# Designing a minibinder against a bacterial acyl-CoA thioester hydrolase

A phenylalanine at the end of an exposed strand marked this site on a bacterial acyl-CoA thioester hydrolase. The starting design, a 63-residue minibinder, met its ring with both a helix and a strand.

Target: MLSTSVEIRVRYEETDQMGVVYHGKYFTWFEVARVHLLDRIGFPYSELERKGFLLPVLNCAAKFRAPALFDDRLKVEARITDIPVARISLDYRVSRKDVLLAEGGTTHAFVSKEGKLVRPPKGFLRGVELCMHRQTSSQSSEELT

Starting binder: GKSITREIPGSEENLRRVFKLFEEFKKKDPSLELTLEKKEGKFLSVKIEGKDPEAFFKALQAS

Backbone model:
Amino acid sequence: MLSTSVEIRVRYEETDQMGVVYHGKYFTWFEVARVHLLDRIGFPYSELERKGFLLPVLNCAAKFRAPALFDDRLKVEARITDIPVARISLDYRVSRKDVLLAEGGTTHAFVSKEGKLVRPPKGFLRGVELCMHRQTSSQSSEELT
Amino acid sequence: GKSITREIPGSEENLRRVFKLFEEFKKKDPSLELTLEKKEGKFLSVKIEGKDPEAFFKALQAS
């Protein structure tokens, strides 16, 4: 499925006095990666809102394996897990180099500004599909060489 | 390691209490792992894997 990754550098304000990140910040990092993925599919969060769509979190989950520390450089990956028909489901991985620190997942609904459940905006599903094709095509080209 | 899962009311206060205790217990047991799931804002499913997950939940209930 379609994925993206971003680099996060752990800031001092995100840590306790021992330099260990407050685990609640992982959900903020998931959001950063999710926003980046929406940008890539051509539906930035700001454009969704301008078009009258909100994307609230319905469910979230995380598994914490190892701590993140001040000044770590983290790779945060976000991946759409299923074709988004009515809802968007994503999973996330947070790593320091090759060490997996945490995994997570979120599900989201499309909601109008009046708070009612709505279907995704026209072209959203196509945008996801087109980005998946570009991602797959690029990977196949790299493997041929 | 042992594994225990409990559901508690899904509130910001409960989430912070779980994180605080996890950080404290992780110092004593580096193998400790926490899995959280919050469904539709109603309940927080808390899974603890480690040497003594029962102690974790006793502390959570007391806090």

Every structure and outcome here came from prediction, so the effects on binding are plausible estimates, not measurements.

That phenylalanine was target F64. The binder's second strand paired with target L58 through F64, while its first helix lay against F64 and the region around target H23. Each mutant was compared with the reference, the best design up to that point.

## 1. Position 38

Swapping K to P at position 38 was expected to reduce affinity sharply. Binder K38 had shared a backbone hydrogen bond with target C60, and the mutant had no reliable pose. Proline lacks an amide hydrogen and bends strands, so it probably disrupted the pairing.

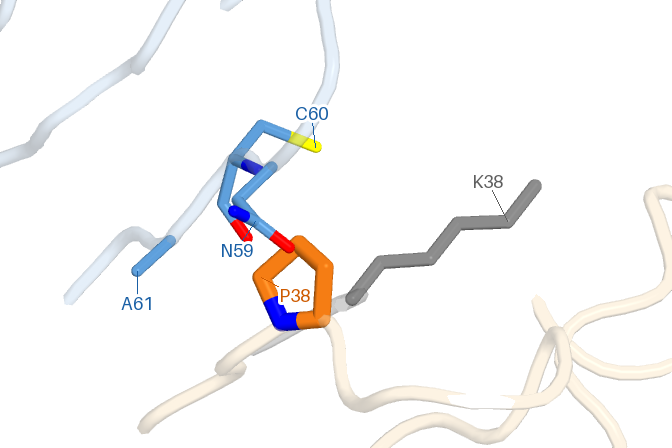
K to P at position 38, overlaid on the earlier pose near target N59, C60 and A61, with the old side chain gray, the new orange and the target blue. The close-ups each come from a single predicted structure, whose polar contacts are dashed; some don't hold up in repeat predictions, and the text doesn't count them.

## 2. Position 23

The swap of E to L at position 23 ranked higher and became the reference. The glutamate had hydrogen-bonded to target H23 but sat near the like charge of target D16. Leucine rested against target V20, and binder E12, L15 and R16 now engaged H23. Trading charge repulsion for a nonpolar contact plausibly helped.

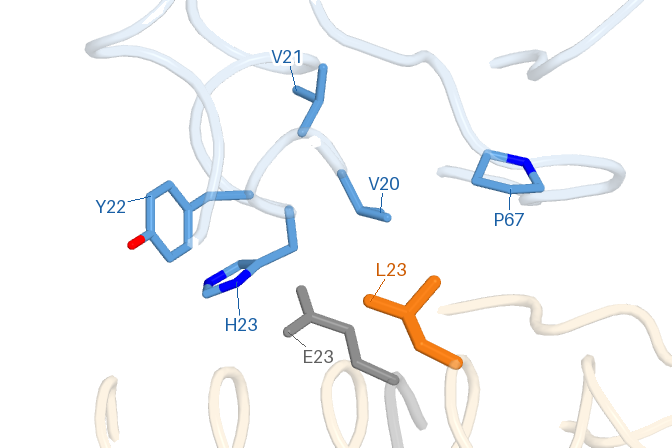
E to L at position 23, with target V20, V21, Y22, H23 and P67.

## 3. Position 37

Changing E to P at position 37 left the ranking about level, and the reference stood. The glutamate had leaned on target A61, which proline only grazed. Binder E12 and R16 lost target H23, while L36 and K38 gained contacts. Unlike position 38, this one made no backbone bond to the target, which may explain the tolerance.

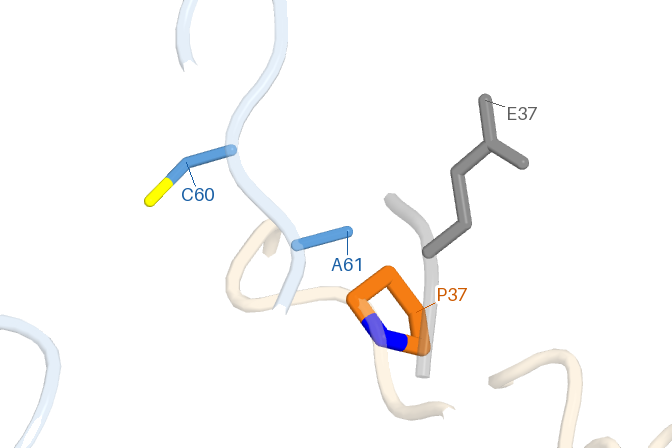
E to P at position 37, beside target C60 and A61.

## 4. Position 22

With F to W at position 22, the mutant was far more likely to bind, by the model, and the swap was kept. From the binder helix, phenylalanine had reached only target F64. Tryptophan also covered target R65, A66 and P67, suggesting that its broader double ring suited this loop.

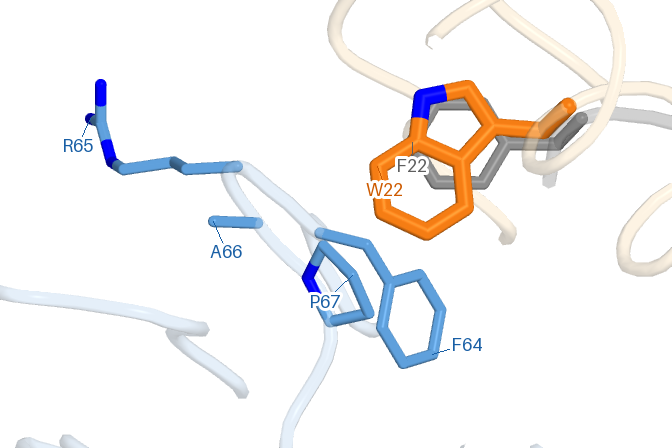
F to W at position 22, with target F64, R65, A66 and P67.

## 5. Positions 35 and 37

T to H at position 35, together with E to D at position 37, was computed to be unfavorable and was dropped. Histidine pressed on target K63, which threonine had only brushed, and aspartate kept the contact with target A61. These contacts did not explain the decline or single out either swap.

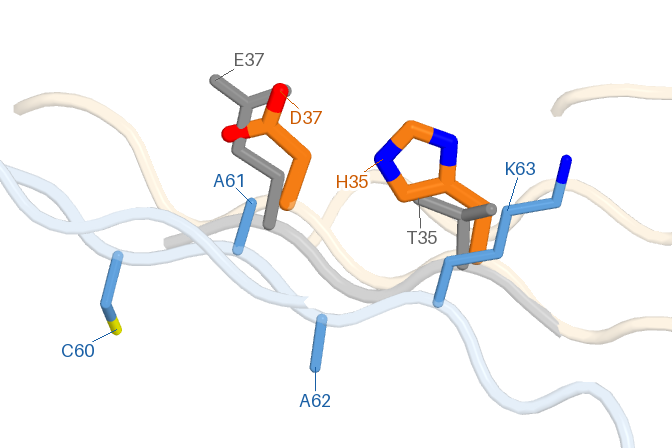
T to H at position 35 and E to D at position 37, along target C60 through K63.

## 6. Position 36

The mutant with L to K at position 36 ranked much lower. Lysine kept the backbone bond to target A62 and the contact with F64, and added a hydrogen bond to target H23, which binder R16 stopped touching. Placing a charge against the F64 ring probably cost more than the new bond returned.

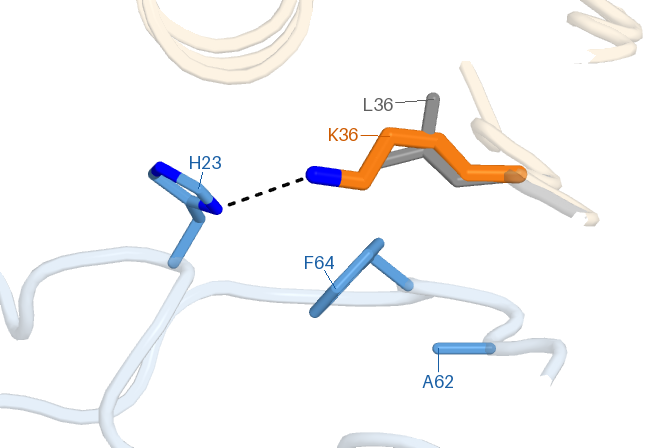
L to K at position 36, with target H23, A62 and F64.

## 7. Position 16

R to Q at position 16 was expected to reduce affinity. Arginine had lain against target H23, whereas the shorter glutamine scarcely reached it. Less cover for the histidine ring was a likely cause.

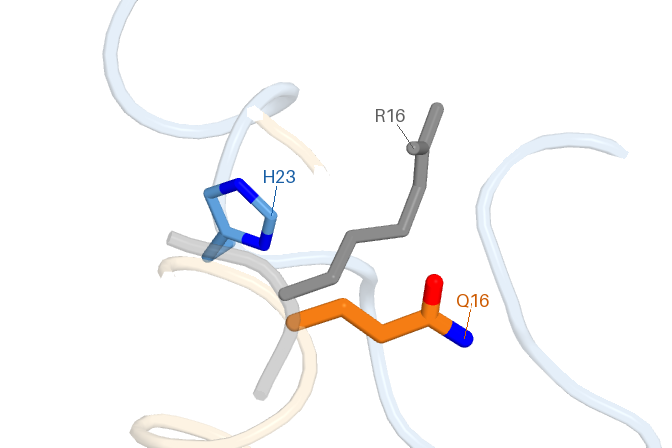
R to Q at position 16, near target H23.

## 8. Positions 16 and 33

Combining R to K at position 16 with E to Q at position 33 made binding less likely, by the model. Lysine still met target H23. Glutamine hydrogen-bonded to target K63 but gave up the salt bridges to K63 and R65, and binder K39 left target N59. The lost charge pairing was a reasonable suspect, though neither swap was tested alone.

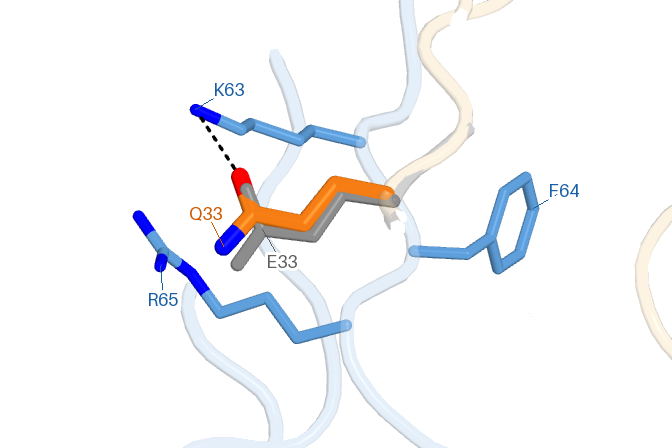
E to Q at position 33, with target K63, F64 and R65.

## 9. Position 34

L to I at position 34 ranked lower. Both residues bonded to the backbone of target F64 and touched its side chain, so the contacts offered no explanation. Isoleucine branches closer to the backbone and may have fitted less well.

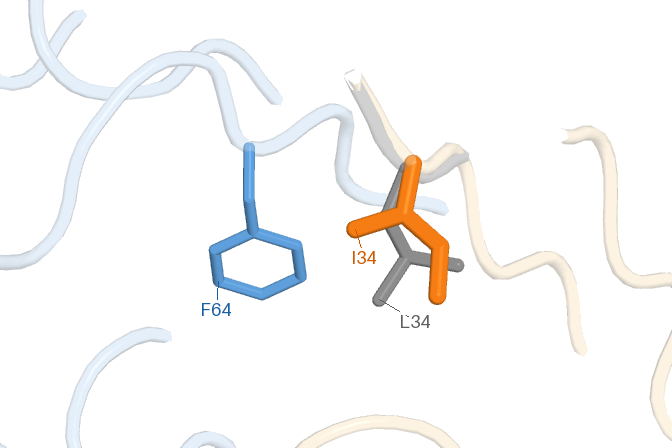
L to I at position 34, against target F64.

## 10. Position 22

Swapping W to Y at position 22 was computed to be strongly unfavorable. Tyrosine still touched target F64 and hydrogen-bonded to the backbone of F64 and R65, but it lost the packing across target R65, A66 and P67. Binder R16 also left target H23. As with phenylalanine, a single ring seemed too small for this surface.

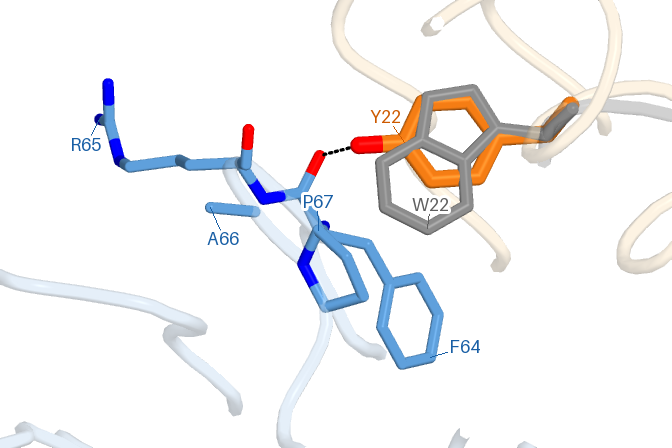
W to Y at position 22, with target F64, R65, A66 and P67.

## 11. Positions 19 and 36

F to Y at position 19, paired with L to M at position 36, was expected to enhance affinity, and this mutant became the reference. Tyrosine kept the contacts with target H23 and F64, touched target Y22 and hydrogen-bonded to the backbone of target V21. Methionine preserved leucine's contacts with target A62 and F64. The new bond may have helped, but the two swaps could not be credited separately.

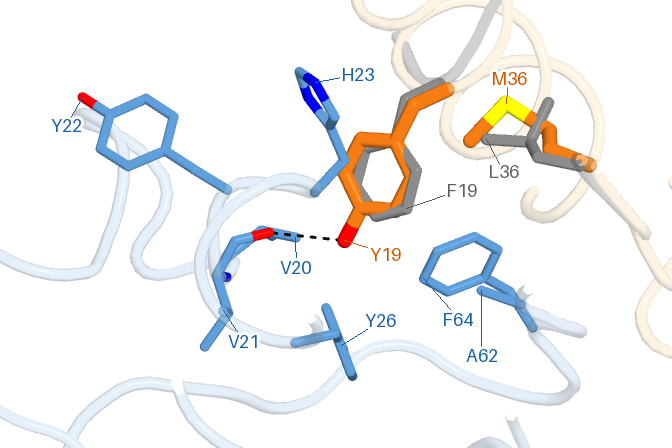
F to Y at position 19 and L to M at position 36, with target V20 through H23, Y26, A62 and F64.

## 12. Positions 15 and 37

L to K at position 15 with E to S at position 37 ranked about the same and was not kept. Lysine still touched target H23, and serine still touched target A61. Binder K26 gained contacts with target A66 and P67, and binder M36 with H23, to no evident benefit.

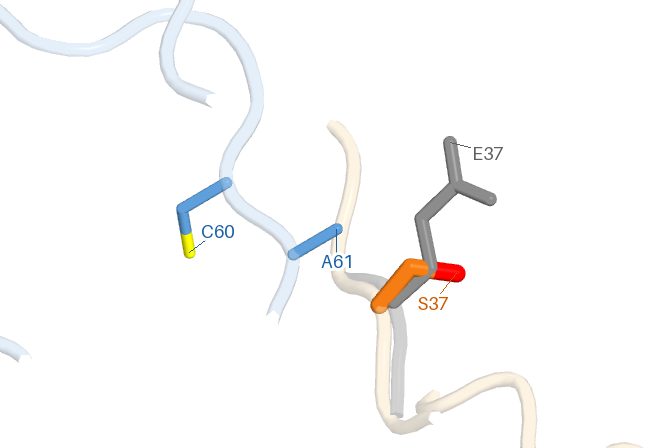
E to S at position 37, beside target C60 and A61.

## 13. Position 19

After Y to S at position 19, the mutant was much less likely to bind, by the model. Serine formed hydrogen bonds with target H23 but lost target F64 and the bond to V21, and other contacts shifted. So small a side chain probably left a gap between H23 and F64.

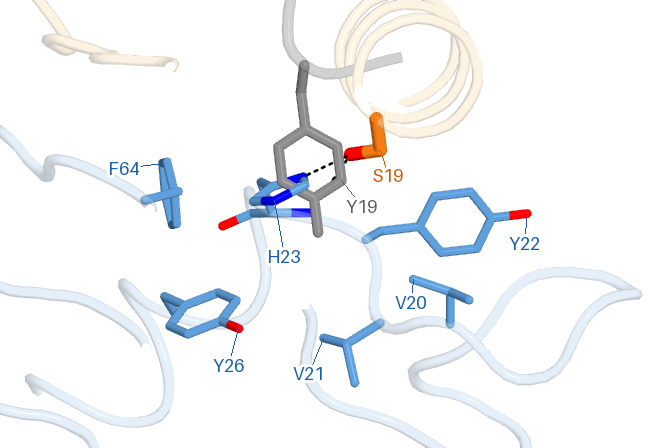
Y to S at position 19, with target V20 through H23, Y26 and F64.

## 14. Positions 12 and 19

E to H at position 12 plus Y to V at position 19 ranked far lower. Binder E12 had hydrogen-bonded to target H23, and Y19 had spanned H23 and F64, but the mutant could not be placed with confidence. Losing the ring would fit the serine result, although the swap at position 12 may have contributed.

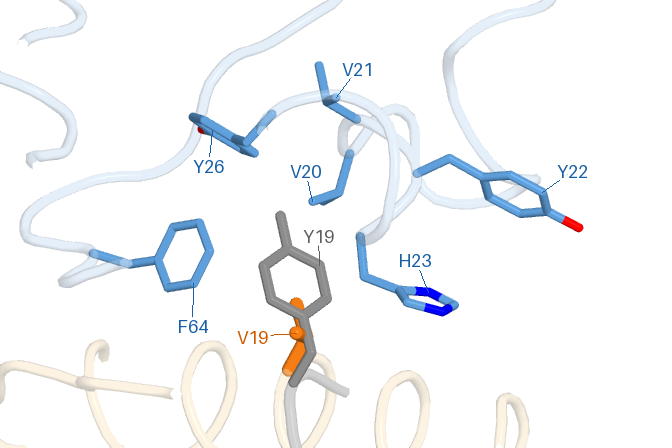
Y to V at position 19, with target V20 through H23, Y26 and F64.

## 15. Position 15

On its own, L to K at position 15 was computed to be roughly neutral, leaving the reference in place. Lysine's hydrocarbon stem presumably stood in for leucine against target H23. A new salt bridge between binder E40 and target R87 brought no clear gain.

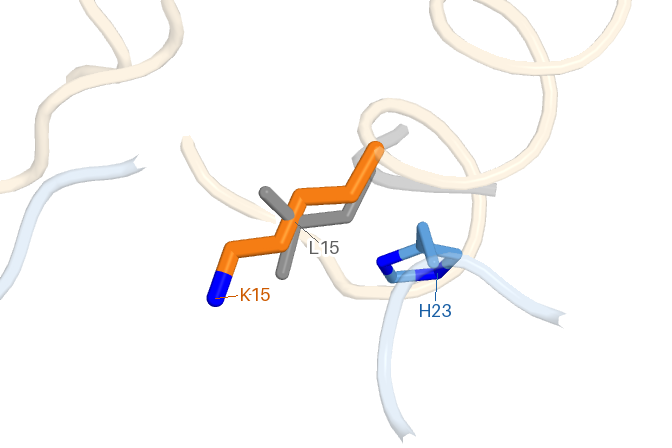
L to K at position 15, near target H23.

## 16. Positions 37 and 38

E to S at position 37 with K to I at position 38 left expected affinity essentially unchanged and was not adopted. Serine kept the contact with target A61, while isoleucine retained the backbone bond to target C60 and added packing there. Set beside proline, this suggested that the backbone mattered more than the side chain at position 38.

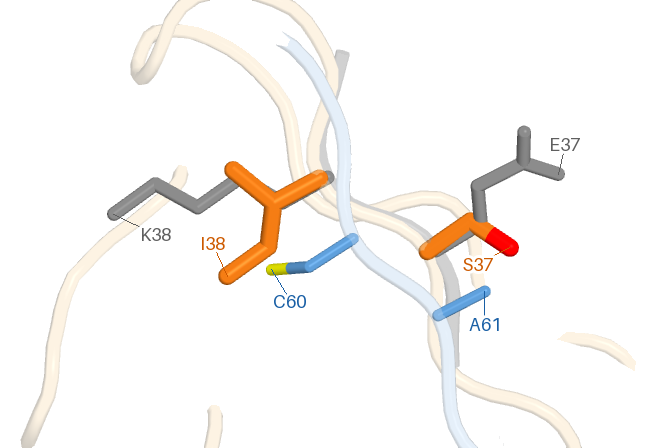
E to S at position 37 and K to I at position 38, beside target C60 and A61.

## What the predictions favored

The best design was mutant 11, carrying Y19, W22, L23 and M36. It ranked far higher than the start, with a confidently predicted interface.

Final binder: GKSITREIPGSEENLRRVYKLWLEFKKKDPSLELTMEKKEGKFLSVKIEGKDPEAFFKALQAS

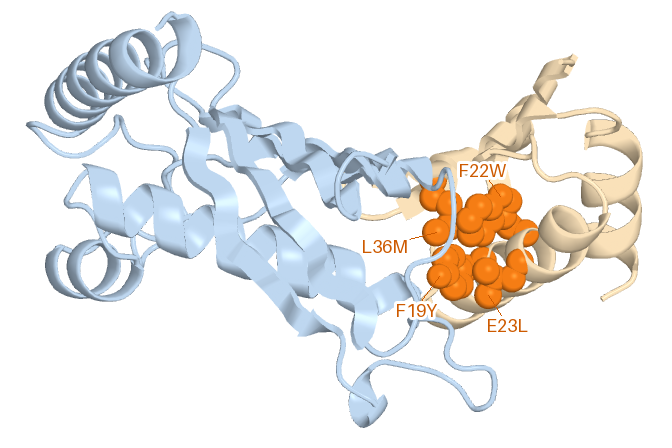
The final complex, with the target pale blue, the binder pale orange and side chains that differ from the start as orange spheres.

The predictions favored a strand that paired through binder positions 34, 36, 38 and 40 with target F64, A62, C60 and L58. Around target F64, they favored leucine at binder position 34 and a nonpolar leucine or methionine at 36. In the binder helix, they favored tryptophan at 22 over the target's R65 to P67 loop, an aromatic ring at 19 between target H23 and F64, and leucine at 23 near target V20 and P67.

Arginine at binder position 16 suited target H23. Less certainly, glutamates were worth keeping at 12, facing H23, and at 33, facing target K63 and R65. Binder positions 15 and 37 tolerated some variation.

The model disfavored proline at binder position 38, lysine at 36, isoleucine at 34, an acid at 23, and smaller side chains at 16, 19 or 22. New hydrogen bonds did not make up for lost aromatic packing or a charge beside target F64.